# Fitting a minibinder to a thiol:disulfide interchange protein

The surface this binder covers is a patchwork of loops and nearby helices, where tryptophans and aliphatic side chains mingle with polar groups. It belongs to a thiol:disulfide interchange protein from Betaproteobacteria, and the binder is a helical chain of 88 residues. All structures and binding outcomes here are computed predictions rather than measurements.

Target sequence: MSLRKILAIALGAFAFSAGTAIAQTEYTVLNPSQPTEGGDKVEVTEFFWYGCGHCYKLEPFVEKWAANLPKDVVFKRVPAIPNEGWKQTAVIFYTLEAMGQLDKMHKKVFDAIHQDNVILTNRKVRDEWLAKQGVDVAKFLEVEKSFSVVTKLNRAAQMTAAYKVDGVPMIFVNGKYMTSNSLTKGDNARVFAVVDELVALSRKENAAAAAPASASATKPAGVKK

Starting binder: MLKELLKELRSIVKELRELEKKPPSKRVDRQKRFVLDHAMFSLSNIRKAMEEENADEESRKEYERANAFAQKVRDEHKKRLKKEEEEQ

This is the structural model for those sequences.
Amino acid sequence: MSLRKILAIALGAFAFSAGTAIAQTEYTVLNPSQPTEGGDKVEVTEFFWYGCGHCYKLEPFVEKWAANLPKDVVFKRVPAIPNEGWKQTAVIFYTLEAMGQLDKMHKKVFDAIHQDNVILTNRKVRDEWLAKQGVDVAKFLEVEKSFSVVTKLNRAAQMTAAYKVDGVPMIFVNGKYMTSNSLTKGDNARVFAVVDELVALSRKENAAAAAPASASATKPAGVKK
Amino acid sequence: MLKELLKELRSIVKELRELEKKPPSKRVDRQKRFVLDHAMFSLSNIRKAMEEENADEESRKEYERANAFAQKVRDEHKKRLKKEEEEQ
């Protein structure tokens, strides 16, 4: 067995330990942590803005990652609303969601802003563009004013503050851990490797919290995915 | 469309000026970053609209003044944050 193979096996053992651990520079911890709506599932939440170029570049990776989620993971997108101005595009998100058209339209809204230079913050331009996409604009205008959409806009603004969102995109796991493409030095694929590790950590924390007191003396010890 | 976008820009610029009057804090810095992002997005939309419409001289001058102001505030904000990072 060559010296390189022996060193690779020894480094491989350390690499397995390092490979299963997240570097502290790749995530932060939110204090206080925020309650989630997923029950016993791990909740992954993306804060984004349709006007954000980094969010646009991340979107193909989000879509790929979210396409086949485990049953114990829930994924939510929240348009960040740090001020009234960002509400202009957040209303498009929640109105399309309420109409059941978000999956079809989410990428199209990003493409319109960043590829096609459509000024979706102008209501006349927005409504004409929506019609061209086959969206029922009369229905859109009705749903836009609905209690459901207004409530979700207010909730998004509250969450933006409570999650201490200070830029976009930001991805939270279980309302506690945060990662972003700035923390992975612009590596968008690496963001979702970090998310997967934070999900695995959160599973262990959820299992430890649910265990009988005598069996859960040390957290998160001994629980593995 | 251009007149509506310029009206919105005036509101953004006013908000940015009010934040510039406040003493620095983590909260003020966070709000300033978001208002600057909104300003840059609004300015980009106005530039596109001026390319599509025959903008009068007053509208072009208003755009140029707001753009110069927003860029100056953004550059000063970045320099201050970089200096604070180096001192920690």

Each round edits the working design, the best so far. Edited positions always belong to the binder.

## 1. R30H+Q31E+V35L

Problem: On binder helix 2, R30 rests against target D166, Q31 has no lasting contact, and V35 grazes target N83. Do these edits weaken the interaction?

Solution: No, the predicted interaction is essentially unaffected, and the starting design stays. H30 still meets D166, E31 remains free, and L35 only brushes N83, suggesting some tolerance at these positions.

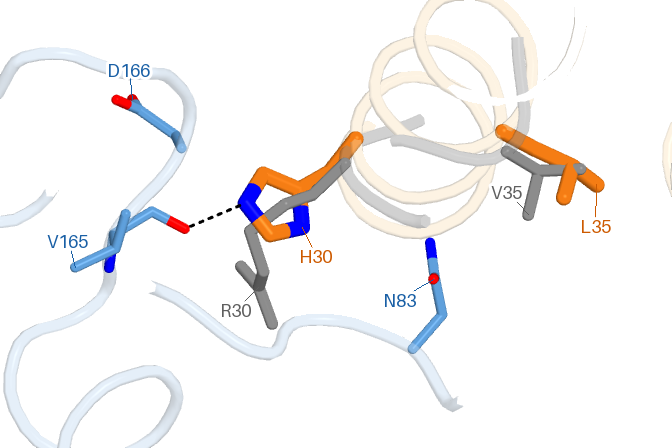
R30H and V35L near target N83, V165 and D166, with old side chains gray, new ones orange and target residues blue. In every panel, a dashed line is a polar contact in that particular model; the description keeps to bonds found in a majority of the models.

## 2. E4R+E15R+F34A

Problem: On helix 1, E4 hydrogen-bonds to target N122 and E15 skims N83. On helix 2, F34 nestles among target P82, W86, V165, D166 and G167. Does this variant outperform the working design?

Solution: No, it is predicted to underperform and is dropped. R4 loses the hydrogen bond, R15 touches nothing consistently, and A34 hardly reaches D166 and G167. The binder shifts, giving R27 and R30 salt bridges with target D166 but loosening helix 1. Losing the ring probably hurts, though the edits cannot be separated.

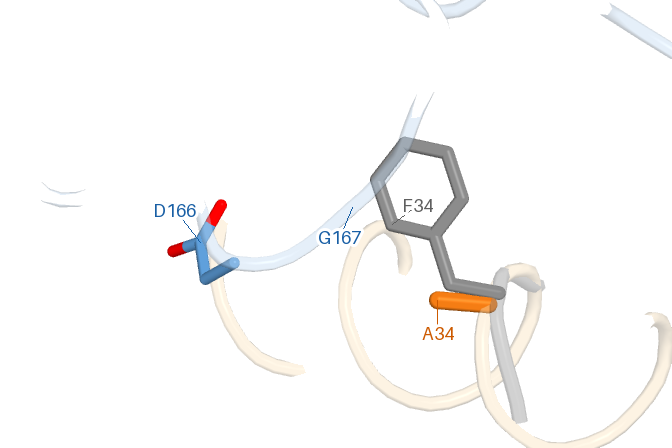
F34A near target D166 and G167, with the old binder overlaid on the new pose.

## 3. F34M

Problem: The F34 ring lies between target W86 and the loops bearing P82 and V165. Could you tell me whether F34M loses or gains affinity?

Solution: It loses predicted affinity, so F34 stays. M34 keeps W86, D166 and G167 but misses P82 and V165. Binder D37 also leaves target W49, and binder N45 loses its hydrogen bond to T121. In this setting, a flexible chain seems to seat the helix less well than a flat ring.

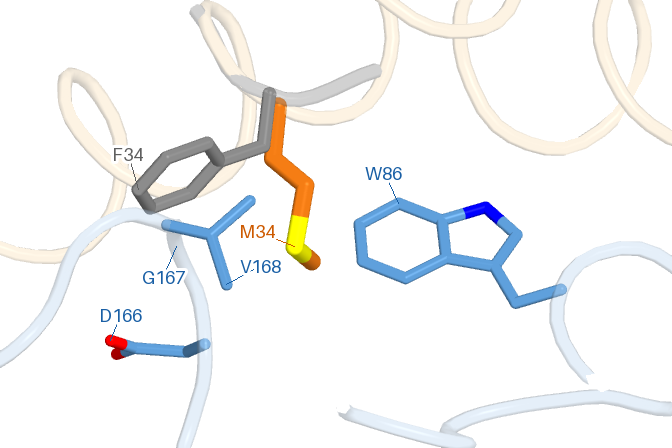
F34M near target W86, D166, G167 and V168, with the old binder overlaid on the new pose.

## 4. E4N+E8T+F34I

Problem: On helix 1, E4 and E8 hydrogen-bond to target N122 and Q88 respectively, while F34 sits beside W86. Following these edits, how does the binder compare?

Solution: It is predicted to bind far worse and is discarded. The binder moves: N4 meets target L183, T8 grazes S182, and I34 lands on G51. Shortening both polar side chains while removing the ring may leave too little to hold the original placement.

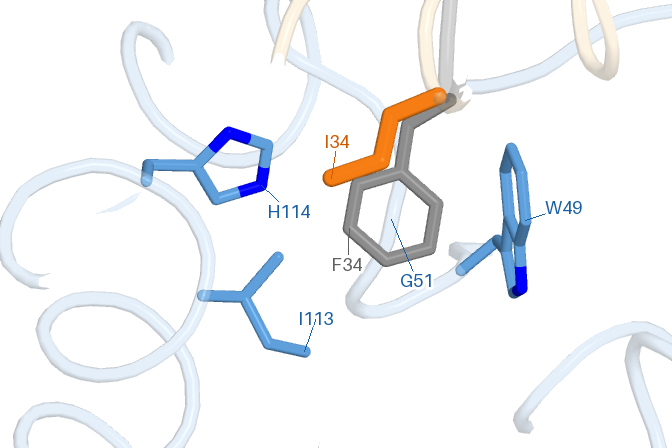
F34I near target W49, G51, I113 and H114, with the old binder overlaid on the new pose.

## 5. E8R

Problem: Binder E8 hydrogen-bonds to Q88, on a target helix. Does E8R weaken the interaction?

Solution: Yes, it greatly weakens the predicted interaction, so E8 stays. The binder adopts a different pose, with R8 forming a salt bridge to target D166 and touching G167 and M170. The long, positive side chain apparently favors an acidic partner elsewhere, at the expense of the original fit.

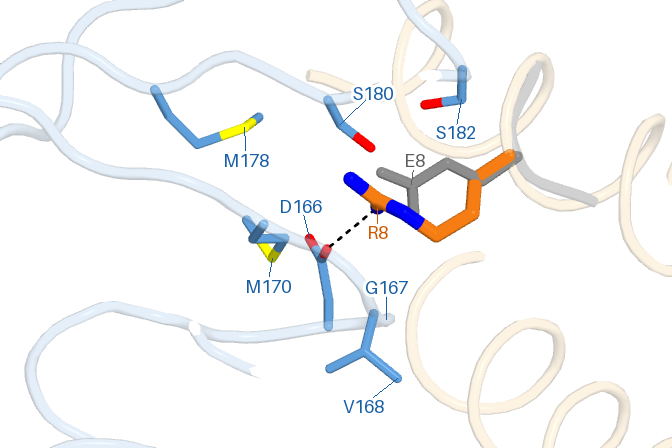
E8R near target D166, G167 and M170, with the old binder overlaid on the new pose.

## 6. D37A

Problem: D37, on helix 2, lies against target W49. Is it correct to say that D37A outperforms the working design?

Solution: Yes, it is predicted to outperform it and becomes the working design. A37 still touches W49, and the backbone of binder F34 gains a hydrogen bond to target W86. A methyl group probably suits the tryptophan better than a carboxylate, which is costly to shield from water.

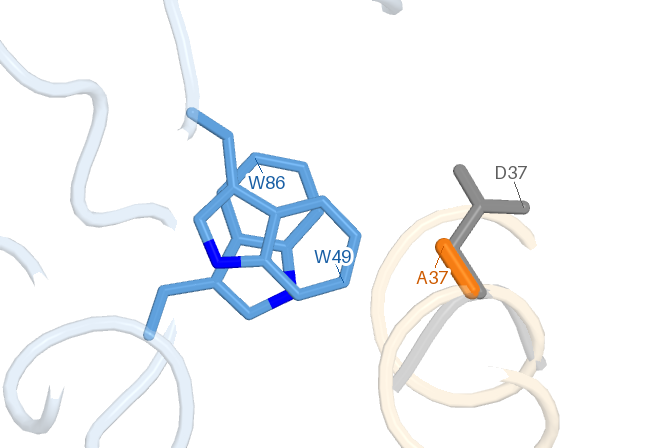
D37A beside target W49 and W86.

## 7. Q31W+F34I+K48Q

Problem: Q31 has no regular partner, F34 occupies the hollow by target W86, and K48, farther along helix 2, hydrogen-bonds to target N117. Does this variant lose or gain affinity?

Solution: It loses much predicted affinity and is set aside. W31 reaches target P82 and D166, but I34 retains only W86 and G167. Q48 trades N117 for I119, and binder A37 leaves W49. The branched isoleucine may fit poorly, although it is not tested alone.

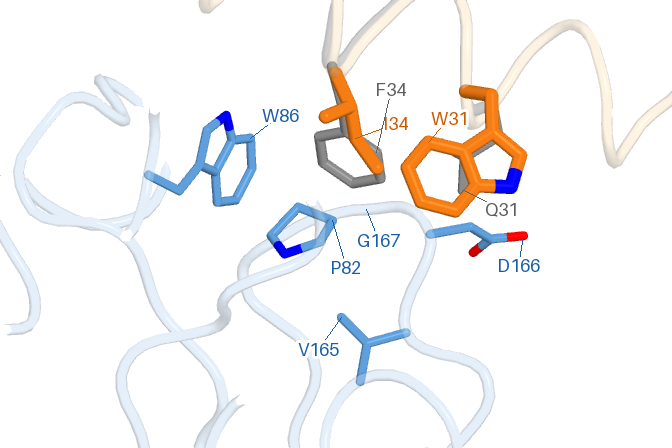
F34I and Q31W near target P82, W86 and D166, with the old binder overlaid on the new pose.

## 8. F34M

Problem: With A37 in place, F34 both fills its hollow and hydrogen-bonds to target W86 through its backbone. Following F34M, how does the binder compare?

Solution: It is predicted to bind worse, and F34 remains. M34 touches P82, W86, D166 and G167 but loses V165 and the backbone bond. Binder R30 picks up V165, while A37 parts from W49. Here too, the ring appears to help position its neighbors.

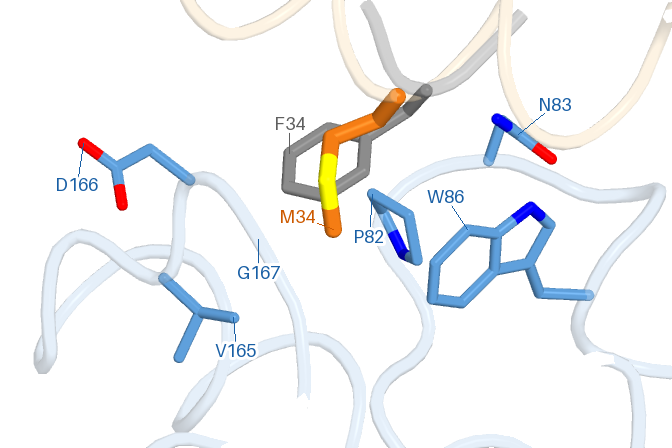
F34M among target P82, W86, V165, D166 and G167.

## 9. N45Y

Problem: N45, on helix 2, leans on target I119 and hydrogen-bonds to T121. Does N45Y weaken the interaction?

Solution: Yes, the predicted interaction is much weaker, so N45 stays. Y45 contacts V118, I119 and T121 and bonds to the V118 backbone. However, the T121 hydrogen bond disappears, as does the one from binder K48 to N117. Tyrosine is probably too bulky to preserve the fit along this loop.

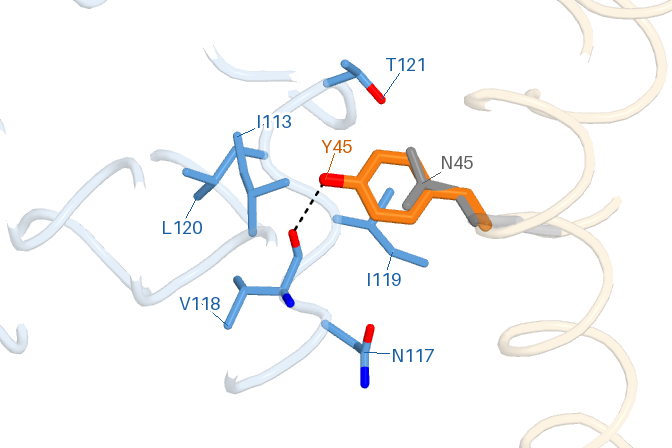
N45Y beside target N117, V118, I119 and T121.

## 10. E76D

Problem: E76, on helix 3, makes no sustained contact with the target. Does E76D outperform the working design?

Solution: No, predicted performance is on par, and the edit is not kept. D76 is equally uninvolved, and shortening an acid away from the interface would be expected to matter little.

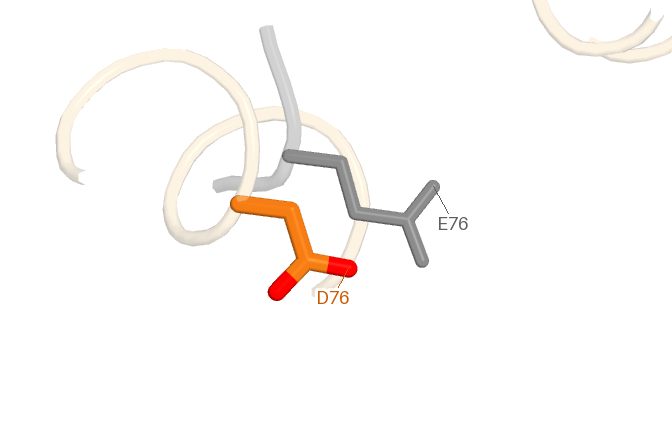
E76D, with no target residue close enough to draw.

## 11. F34L

Problem: F34 spans target P82, W86 and the loop from V165 to G167. Could you tell me whether F34L loses or gains affinity?

Solution: Predicted affinity falls sharply, and the edit is dropped. L34 keeps P82, W86 and D166 but loses V165, G167 and the backbone bond, while binder A37 leaves W49. Leucine is hydrophobic too, so shape and reach seem to matter here.

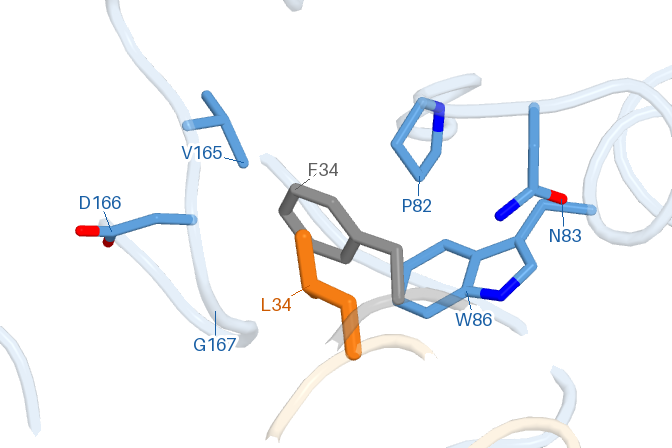
F34L among target P82, W86, V165, D166 and G167.

## 12. R33V+A37G+A49G

Problem: On helix 2, R33 hydrogen-bonds to the backbone of target D166, A37 touches W49, and A49 grazes I119. Following these edits, how does the binder compare?

Solution: It is predicted to bind far worse and is not adopted. V33 cannot supply the hydrogen bond, G37 scarcely meets W49, and G49 still only skims I119. The lost contacts may combine with the tendency of glycine to loosen a helix.

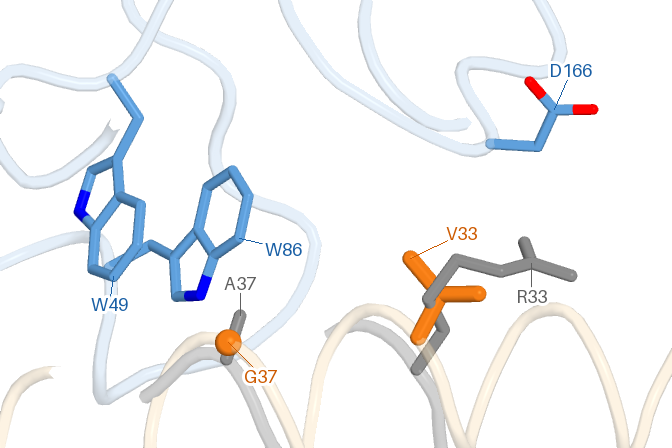
A37G and R33V near target W49, W86 and D166.

## 13. E8L+R30K+R33K

Problem: E8 hydrogen-bonds to target Q88, R30 rests on D166, and R33 bonds to the D166 backbone. Do these edits weaken the interaction?

Solution: No, the predicted interaction is about the same, and the working design stands. Both lysines take over the arginines' contacts, while L8 only brushes Q88. Binder K48 gains a bond to the backbone of target I113. The Q88 hydrogen bond therefore looks dispensable in this combination.

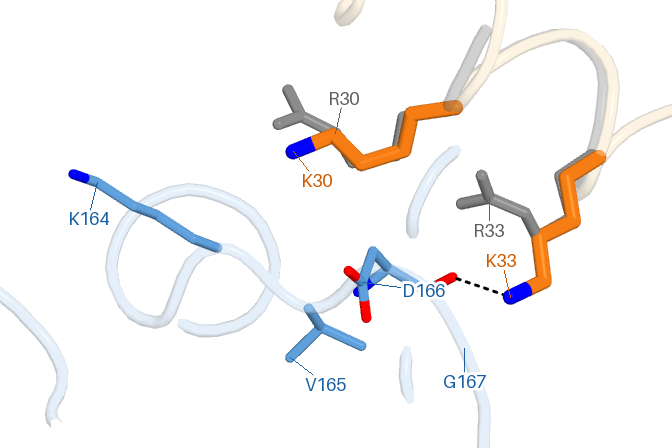
R30K and R33K beside target K164, V165, D166 and G167.

## 14. E8Q+H38G+K48L

Problem: E8 and helix 2 residue H38 both hydrogen-bond to target Q88, and H38 also presses against G85 and W86. K48 touches and bonds to N117. Is it correct to say that this variant outperforms the working design?

Solution: Yes, it comes out ahead in the prediction, and all three edits carry forward. Q8 keeps Q88 and adds a bond to the T121 backbone, plausibly because its amide can donate as well as accept. L48 lies against N117 and the nonpolar I119. G38 just grazes W49 and W86 and may relieve crowding, but no edit can be credited alone.

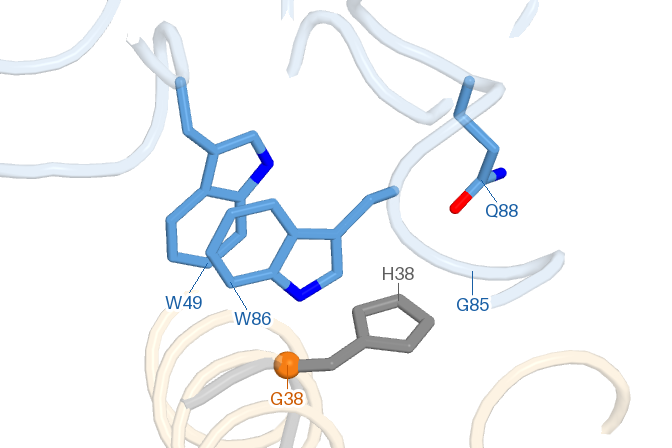
H38G near target W49, G85, W86 and Q88.

## 15. A37W+F41K+N45I

Problem: A37 touches target W49, while F41, a helical turn away, sits among W49, G51, I113 and T121. N45 contacts I119 and bonds to T121. Does this variant lose or gain affinity?

Solution: It suffers a large predicted loss and is discarded. The binder cannot be placed reliably, so its new contacts are unknown. Added bulk at 37, a charge in a largely nonpolar site at 41, and a missing polar group at 45 could each contribute.

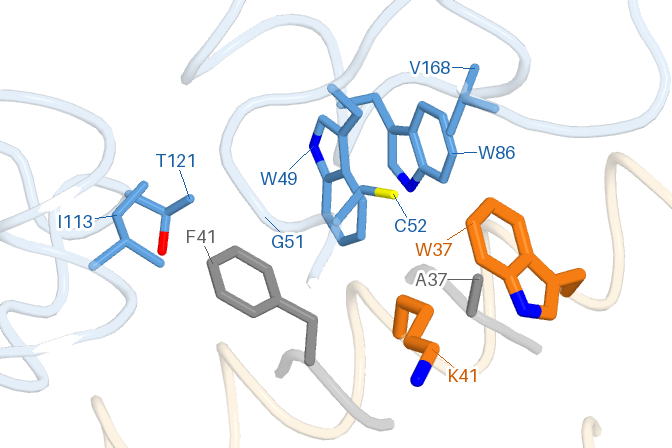
F41K and A37W near target W49, G51, W86, I113 and T121.

## 16. E4D+R27K+F34M

Problem: E4 bonds to target N122, R27 on helix 2 has no stable partner, and F34 occupies its hollow beside W86. Following these edits, how does the binder compare?

Solution: It is predicted to bind comparably, and the working design is unchanged. D4 keeps N122 and K27 stays free. M34 now holds V165 and the W86 backbone bond along with P82 and D166, perhaps because the round 14 edits let it settle differently. Binder R30 gains target K164, while A37 loses W49 and F41 loses T121.

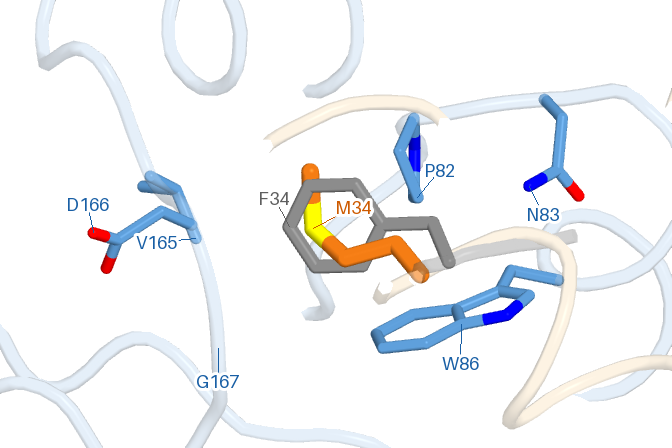
F34M among target P82, W86, V165, D166 and G167.

## 17. M1L+E15H+F34M

Problem: M1, at the binder's tip, touches target I119 and N122. E15 skims N83, and F34 lies against W86 and its surrounding loops. Do these edits weaken the interaction?

Solution: No, the modelled interaction is essentially unaffected, and none is kept. L1 retains only N122, H15 grazes N83, and M34 sits as in round 16. Binder R33 gains a salt bridge to D166, and R30 reaches K164 and V165, possibly offsetting Q8's lost bond to Q88 and A37's separation from W49.

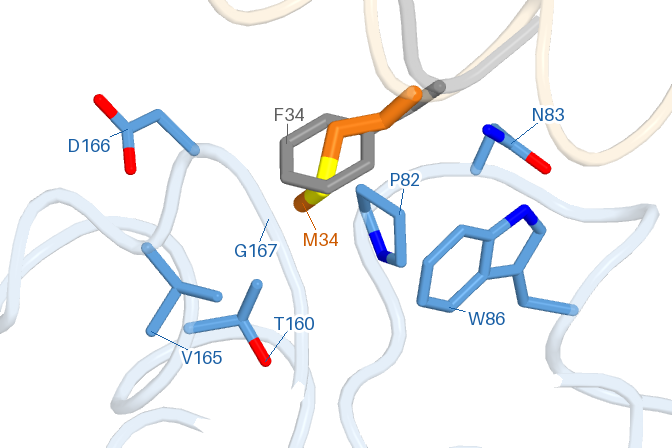
F34M near target P82, W86, T160, V165 and D166.

## 18. M1L+F34M+K61A

Problem: M1 contacts target I119 and N122, F34 fills the hollow by W86, and K61 on helix 3 has no persistent target contact. Does this variant outperform the working design?

Solution: No, predicted performance is level, so the working design stays. L1 keeps N122, A61 remains uninvolved, and M34 again preserves V165 and the backbone bond. Binder R30 gains K164 while F41 loses T121. The recurring tolerance of methionine suggests that its cost depends on the surrounding residues.

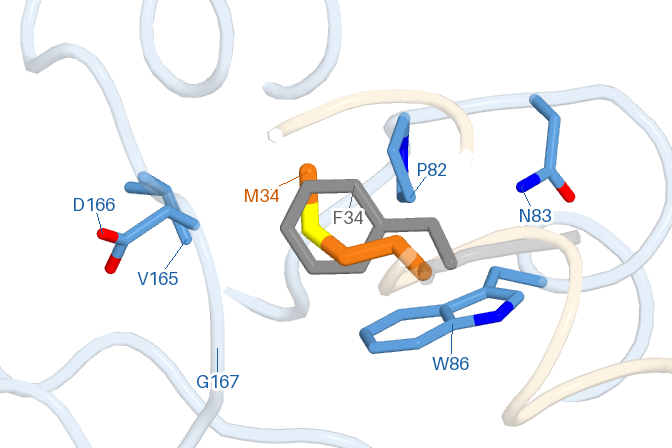
F34M beside target P82, N83, W86, V165 and D166.

## The resulting design

The best design overall comes from round 14 and carries E8Q+D37A+H38G+K48L. It is predicted to bind far better than the starting design, with a confidently modelled interface.

Final binder: MLKELLKQLRSIVKELRELEKKPPSKRVDRQKRFVLAGAMFSLSNIRLAMEEENADEESRKEYERANAFAQKVRDEHKKRLKKEEEEQ

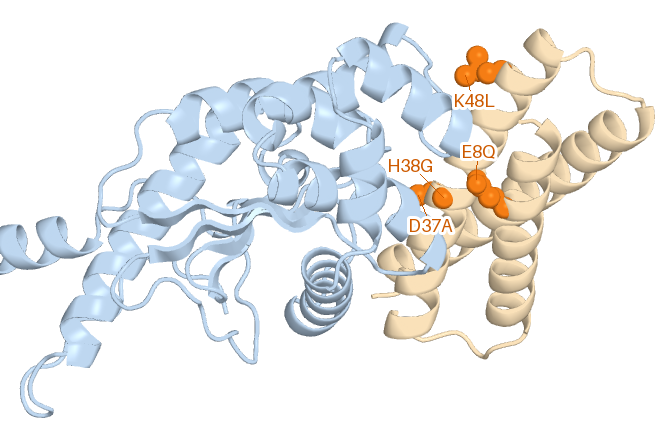
The final complex, with the target pale blue, the binder pale orange and side chains that differ from the start as orange spheres.

## What this target wants

The predictions favor an interface carried by binder helix 2. Phenylalanine is the most dependable choice at 34, among target P82, W86 and V165 to G167; methionine keeps pace only in variants that include the round 14 edits. F41 covers target W49, G51 and I113, though it is never edited alone. Between them, position 37 prefers small, nonpolar alanine to aspartate against W49.

Polar contacts flank this core: arginine or lysine at 33 for the backbone of target D166, and compact asparagine at 45 for T121. Glutamine at 8, glycine at 38 and leucine at 48 are favored as a set.

The predictions argue against leucine at 34, arginine at 8 and tyrosine at 45. Less directly, they discourage alanine or isoleucine at 34, glycine or tryptophan at 37, and lysine at 41. A new salt bridge or extra contact does not appear to repay disturbing how helix 2 sits on the target.